# Sequence variants of a minibinder against a bacterial phosphoesterase

The target was a bacterial phosphoesterase.

Target sequence: MKILVTSDSHGNYPLLFRASDAAAPLDAVIHLGDGGEDAELLNQATGIQVIAIAGNCDYHPSVPRELLWECAGIRFLLTHGDRYGVKRDLNLLEKRALQLEANVVLYGHSHQAAISTRSEILFVNPGTLIKGTSRTSYATLEIGPNGLKPLLHDIS

Starting binder sequence: GREEIKQEAIRIMKAKGFYLIEVDKISDTKLLFTFQPIKAIGDRPPERYVVYAKLMSDGEWRIIKIVKL

Predicted structure:
């Protein structure tokens, strides 16, 4: 099973499409906010399953701001992260993840691509796809018999 | 080829009152064409449409979807 994780596309839908194509074949695409229209376009154009979270820049979102998602026996906390101050540190988000008994946290907002482990919980930020930044990136999650393998990928 | 599918997208969207503003190559087999209305209404951002095209296994380009952005 392979999942594309994206965030903060801010209207750069062509790069979201390029990420989806580059990471194919995919079982799902996760979009962690600040570009809900880009994620919706990808789903409508290609038919790939998209799981989307609203961010702080998404106006009148039709999707939740936070989602507890279970896939392949793994409990994922999906959030944009702005409500937890992730630009400063992950302490509040870690506390939330512990309360929810999450195994993996997928978050965005800071535009900082990162993979880390805290309290035995995997934290993944795919970075940003915003046009005009020095680094644009996405993440993939590969889930198989050997567990979950997160990877970060630069793209332009 | 690519020019032919681009012109097909232009023909379809021109009939709807839209013009091409951007071509994006997704891959060697996938293209996006972005369209805006010829005449925008008021101060709102112009409505956009995206045409998604693929090169099929038979060697022909086809429009897969036309999506309102």
């Amino acid at each position: 099973m392979k999942i594309l994780v994206t965030s903060d596309s801010h209207g750069n839908y062509p790069l979201l499409f390029r990420a989806s194509d580059a990471a194919a074949p995919l079982d799902a695409v996760i979009h962690l906010g600040d570009g809900g229209e880009d994620a919706e376009l990808l789903n409508q154009a290609t038919g790939i399953q998209v799981i989307a979270i609203a961010g702080n820049c998404d106006y009148h979102p039709s999707v939740p701001r936070e989602l507890l998602w279970e896939c392949a026996g793994i409990r994922f906390l999906l959030t944009h992260g702005d409500r937890y101050g992730v630009k400063r540190d992950l302490n509040l988000l870690e506390k939330r993840a512990l309360q929810l008994e999450a195994n993996v946290v997928l978050y965005g907002h800071s535009h900082q691509a990162a993979i880390s482990t805290r309290s035995e919980i995997l934290f993944v930020n795919p970075g940003t796809l915003i046009k005009g930044t020095s680094r644009t990136s996405y993440a993939t999650l590969e889930i198989g018999p050997n567990g979950l393998k997160p990877l970060l990928h630069d793209i332009s | 080829g690519r020019e032919e599918i681009k012109q097909e997208a232009i023909r379809i969207m021109k009939a709807k009152g839209f013009y091409l503003i951007e071509v994006d190559k997704i891959s060697d087999t996938k293209l996006l064409f972005t369209f805006q209305p010829i005449k925008a209404i008021g101060d709102r951002p112009p409505e956009r449409y995206v045409v998604y095209a693929k090169l099929m296994s038979d060697g022909e380009w086809r429009i897969i979807k036309i999506v309102k952005l």

All structures and binding changes were predicted computationally, and none was confirmed by measurement.

## 1. Leu32→Glu/Ile64→Thr

The Leu32→Glu/Ile64→Thr variant was predicted to bind far more weakly than the starting binder. Leu32, on strand 2, had packed against target Tyr13 and Phe17, whereas Ile64 only grazed target Ala45. The variant could not be placed reliably. Burying a carboxylate against aromatic rings was the likelier cause, although neither mutation was tested alone.

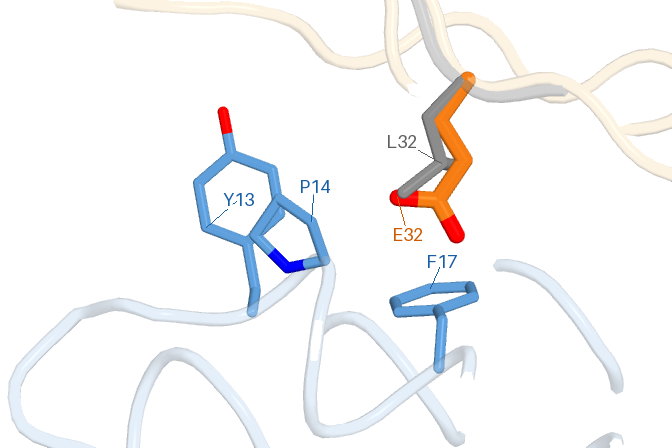
Leu32→Glu overlaid on the parent pose, with the old side chain gray, the new one orange, and target Tyr13, Pro14 and Phe17 blue. Dashes in these pictures mark polar contacts in a single prediction; only those that persist from model to model count as bonds in the text.

## 2. Glu22→Leu

With Glu22→Leu, modelled binding improved, and this variant became the parent sequence. On strand 1, glutamate had brushed target Tyr13 and Pro14, and leucine brushed only Tyr13. These contacts did not explain the gain, though removing a charge beside a nonpolar surface may have helped.

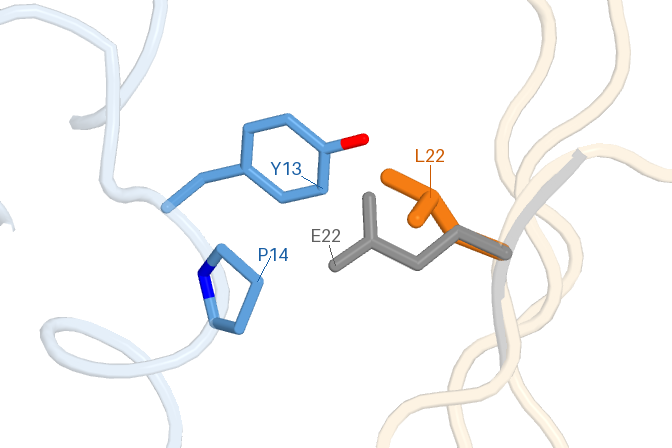
Glu22→Leu beside target Tyr13 and Pro14.

## 3. Leu22→Gln/Asp43→Asn

Predicted affinity rose after Leu22→Gln/Asp43→Asn, and both mutations were carried forward. Gln22 lightly touched target Pro14 as well as Tyr13, while loop residue 43 made no persistent contact in either form. Removing another negative charge may have suited this acidic target, but the contacts gave no clear explanation.

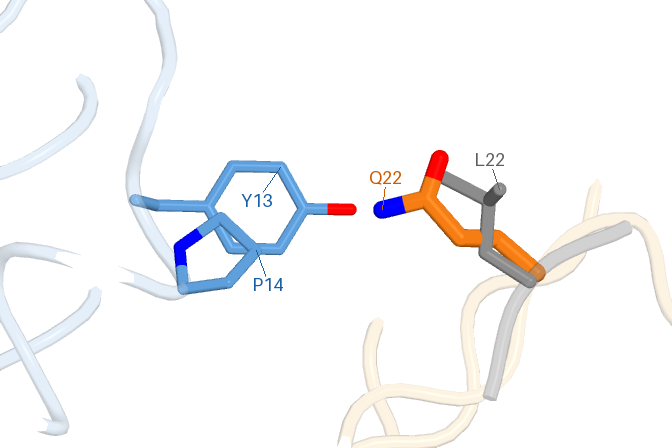
Leu22→Gln beside target Tyr13 and Pro14.

## 4. Lys65→Tyr/Val67→Gln

Relative to the parent sequence, Lys65→Tyr/Val67→Gln was predicted to reduce affinity sharply. On strand 4, Tyr65 reached target Gln44 in addition to Ala45, but Gln67 lost both, keeping only target Leu41. Binder Leu69 lost Leu41, while binder Leu32 and Tyr52 gained target Pro14 and Phe17, respectively. Replacing a compact hydrophobe with a polar amide plausibly contributed to the decline.

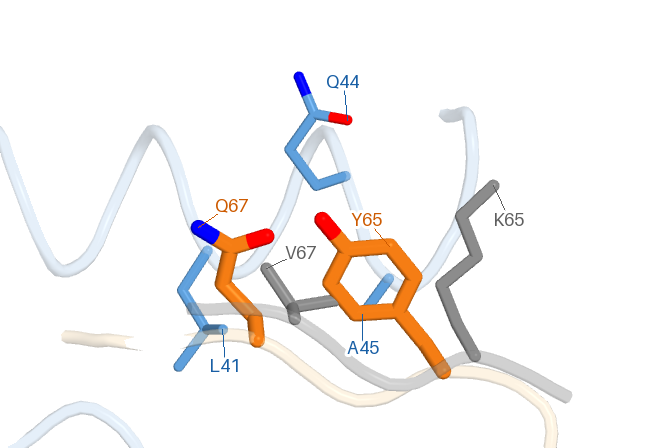
Lys65→Tyr/Val67→Gln with target Leu41, Gln44 and Ala45.

## 5. Val67→Thr

Modelling Val67→Thr suggested poorer binding. Valine had rested against Leu41, Gln44 and Ala45 on a target helix, and threonine lost Ala45. Because the two side chains are nearly identical in shape, the penalty probably came from putting a hydroxyl in a nonpolar site.

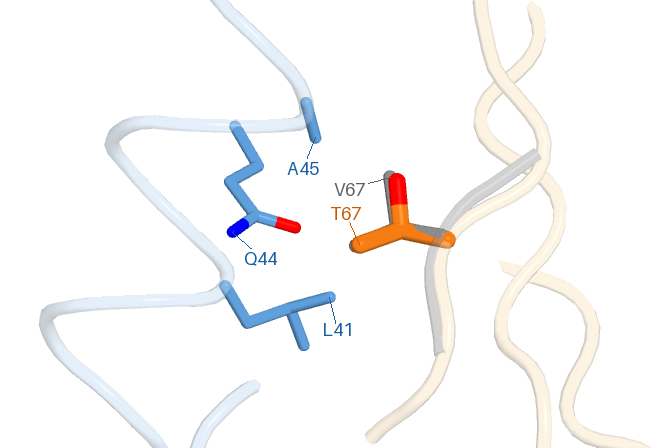
Val67→Thr with target Leu41, Gln44 and Ala45.

## 6. Lys30→Gly

Applied to the parent sequence, Lys30→Gly was predicted to be detrimental to binding. The salt bridge from this strand 2 position to target Asp21 disappeared, and binder Leu69 lost contact with target Leu41. Besides removing the charge pair, glycine may have loosened the strand.

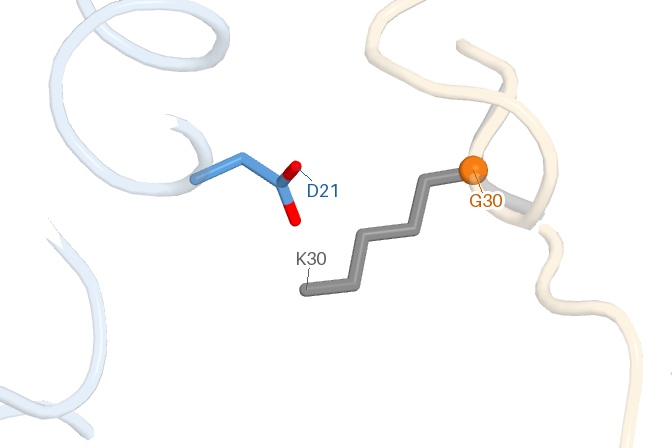
Lys30→Gly with target Asp21.

## 7. Ser27→Arg/Lys65→Phe

The Ser27→Arg/Lys65→Phe variant was computed to bind much more weakly than the parent sequence. Arg27 formed a salt bridge with target Asp21, which serine had only skimmed, and Phe65 extended from target Ala45 to Leu41 and Gln44. Binder Leu32 gained target Pro14, but binder Tyr52 traded target Thr46 for Phe17, and binder Val67 lost Ala45. The larger side chains may have disturbed the existing fit despite adding contacts.

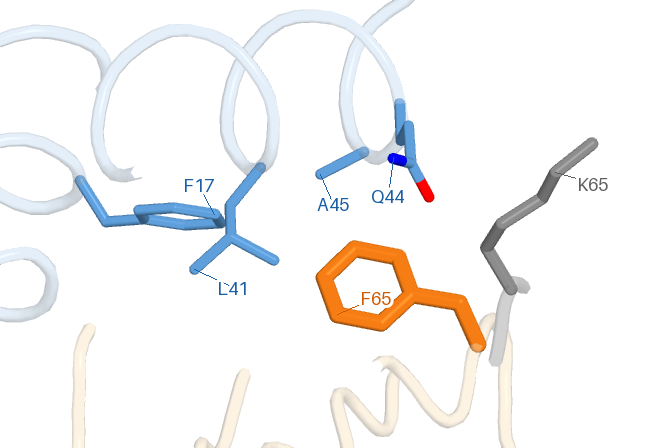
Lys65→Phe with target Phe17, Leu41, Gln44 and Ala45.

## 8. Ile26→Tyr

With Ile26→Tyr, modelled binding deteriorated markedly. Ile26, on strand 1, had nestled among target Pro14, Phe17, Arg18 and Asp21, and tyrosine lost Pro14. A long, flat ring apparently fitted this helical surface less well than a branched aliphatic side chain.

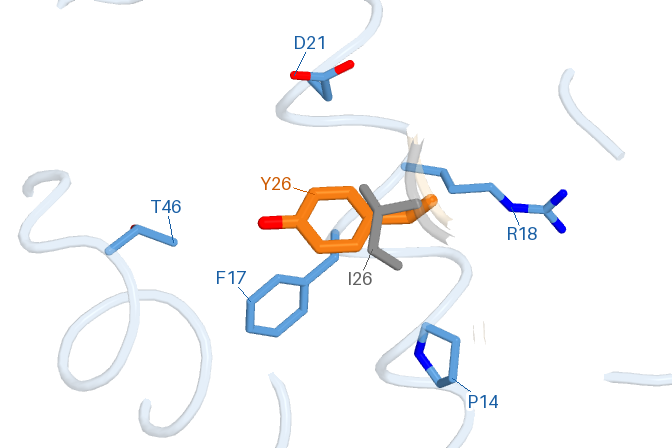
Ile26→Tyr with target Pro14, Phe17, Arg18, Asp21 and Thr46.

## 9. Ile26→Val/Leu32→Met

Predicted affinity fell steeply after Ile26→Val/Leu32→Met. The shorter Val26 kept target Phe17 and Asp21 but lost Pro14 and Arg18. Met32 added target Pro14 to leucine's contacts, binder Ser27 hydrogen-bonded to Asp21, and binder Tyr52 gained Phe17. Underfilling the site around position 26 was a plausible cause, although methionine's flexibility may also have mattered.

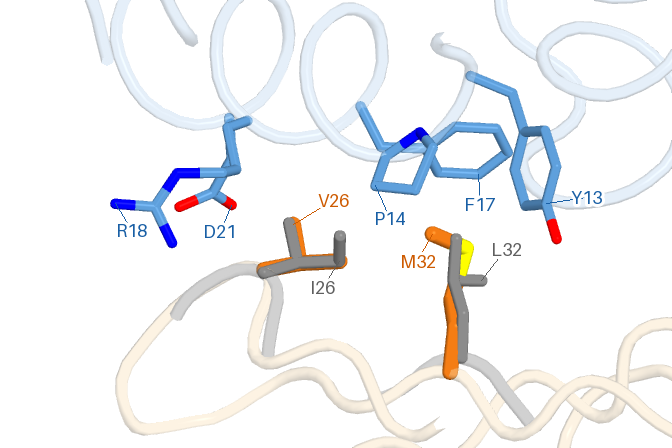
Ile26→Val/Leu32→Met with target Tyr13, Pro14, Phe17, Arg18 and Asp21.

## 10. Lys25→Tyr/Ser27→Asn

Compared with the parent sequence, Lys25→Tyr/Ser27→Asn was predicted to lower affinity greatly. Marginal contacts on strand 1 became hydrogen bonds, from the Tyr25 backbone to target Arg18 and from Asn27 to target Asp21. These seemingly favorable changes left the loss unexplained.

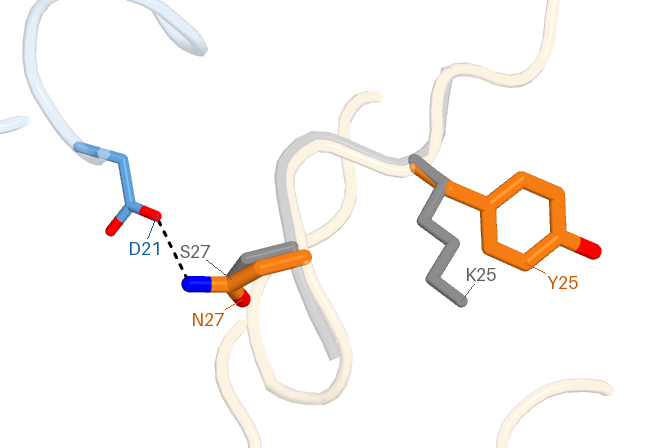
Lys25→Tyr/Ser27→Asn with target Asp21.

## 11. Lys25→Phe/Lys65→Thr

Modelling Lys25→Phe/Lys65→Thr suggested essentially unchanged binding, and the parent sequence was retained. The Phe25 backbone hydrogen-bonded to target Arg18, while Thr65 kept lysine's contact with target Ala45 and added a hydrogen bond to its backbone. Unless opposing effects cancelled, an aromatic residue was tolerated at position 25, casting suspicion on Asn27 in variant 10.

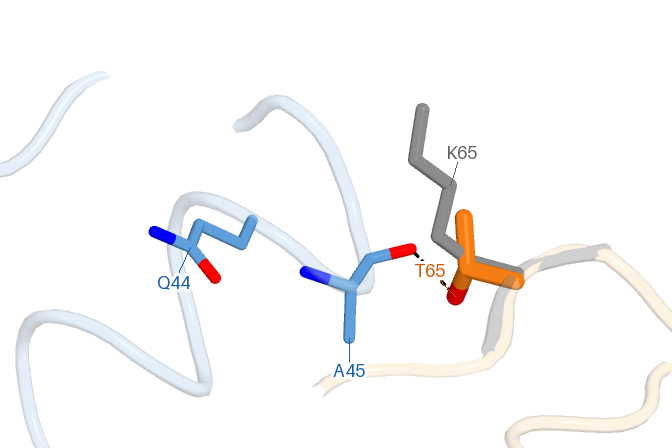
Lys65→Thr with target Gln44 and Ala45.

## 12. Asp24→Met/Leu69→Gly

Asp24→Met/Leu69→Gly was predicted to be highly detrimental to binding. Asp24 had lain against target Pro14, and the C-terminal Leu69 against target Tyr13 and Leu41. No dependable binding mode emerged for the variant. Glycine presumably left that hydrophobic patch uncovered, but the two mutations were not separated.

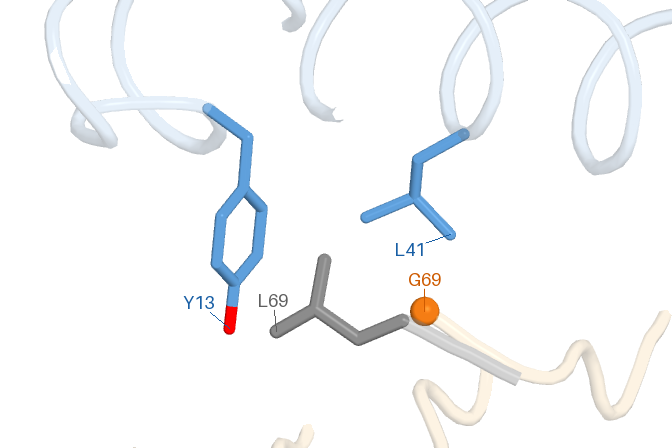
Leu69→Gly with target Tyr13 and Leu41.

## 13. Ile26→Gln/Lys30→Gln

The Ile26→Gln/Lys30→Gln variant was predicted to bind far more weakly than the parent sequence. Its position on the target was uncertain. Neutral amides replaced both the hydrophobe facing target Pro14 and Phe17 and the charge paired with target Asp21. Variants 6 and 8 suggested that either loss could have contributed.

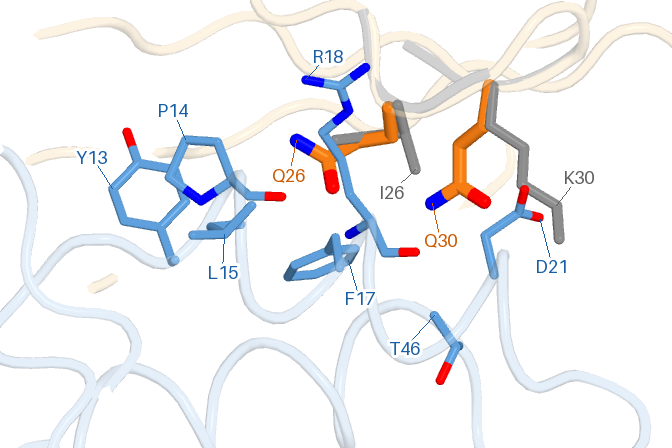
Ile26→Gln/Lys30→Gln overlaid on the parent pose, with target residues including Pro14, Phe17, Arg18 and Asp21.

## 14. Pro37→Ala/Leu69→Met

With Pro37→Ala/Leu69→Met, computed binding improved, and this variant became the parent sequence. Met69 covered target Tyr13 and Leu41 as leucine had, and residue 37 made no lasting contact before or after. The contacts therefore did not explain the gain. Methionine may have adapted better to the patch, or removing proline may have relaxed strand 2.

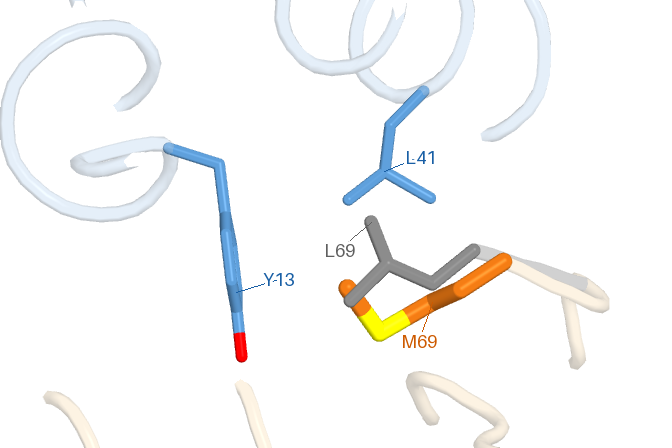
Leu69→Met with target Tyr13 and Leu41.

## 15. Tyr49→Arg/Ala53→Val

Predicted affinity was about the same after Tyr49→Arg/Ala53→Val, and neither mutation was kept. These strand 3 positions did not steadily engage the target in either sequence. Binder Lys30 and Met69 lost packing against target Asp21 and Leu41, respectively, without evident cost.

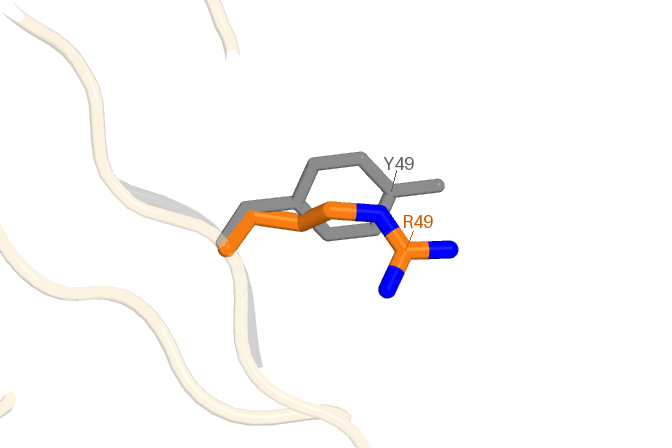
Tyr49→Arg, with no target residue near enough to be drawn.

## 16. Asp24→Glu/Val50→Glu

Relative to the parent sequence, Asp24→Glu/Val50→Glu was predicted to reduce affinity severely. Val50, on strand 3, had contacted target Tyr13 and Leu41, and Asp24 had contacted target Pro14. The variant gave no credible complex. A charge in the hydrophobic site at position 50 seemed more damaging than the conservative change at 24, although neither was isolated.

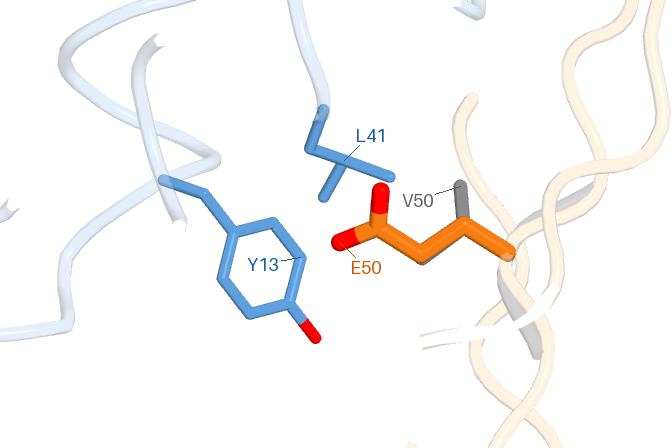
Val50→Glu overlaid on the parent pose, with target Tyr13 and Leu41.

## Final design and interface preferences

Variant 14 was the best overall and was predicted to bind far better than the starting binder, from which it differed by Glu22→Gln/Pro37→Ala/Asp43→Asn/Leu69→Met. Its interface was modelled with confidence.

Final binder sequence: GREEIKQEAIRIMKAKGFYLIQVDKISDTKLLFTFQAIKAIGNRPPERYVVYAKLMSDGEWRIIKIVKM

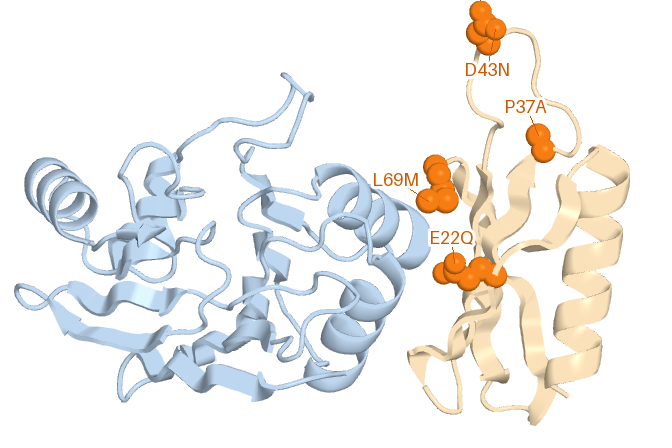
The final complex, with the target pale blue, the binder pale orange and side chains that differ from the start as orange spheres.

The predictions favored a largely hydrophobic sheet laid across the target's helices. Single mutations supported isoleucine at binder position 26 against target Pro14 and Phe17, valine at 67 against Leu41 and Ala45, and lysine at 30 paired with Asp21. Paired mutations pointed less directly to nonpolar side chains at 32, 50 and 69, around target Tyr13, Phe17 and Leu41. Binder Thr34 hydrogen-bonded to target Tyr13, and binder Tyr52 covered target Ala45 and Thr46, but neither was varied.

Predicted gains came from peripheral changes, including an uncharged residue at 22, that preserved the central side chains. The predictions disfavored polar or charged groups in the hydrophobic sites, resizing Ile26, and glycine at contact positions. More tentatively, they argued against aromatic rings at 65 and replacing Ser27, even where this added contacts.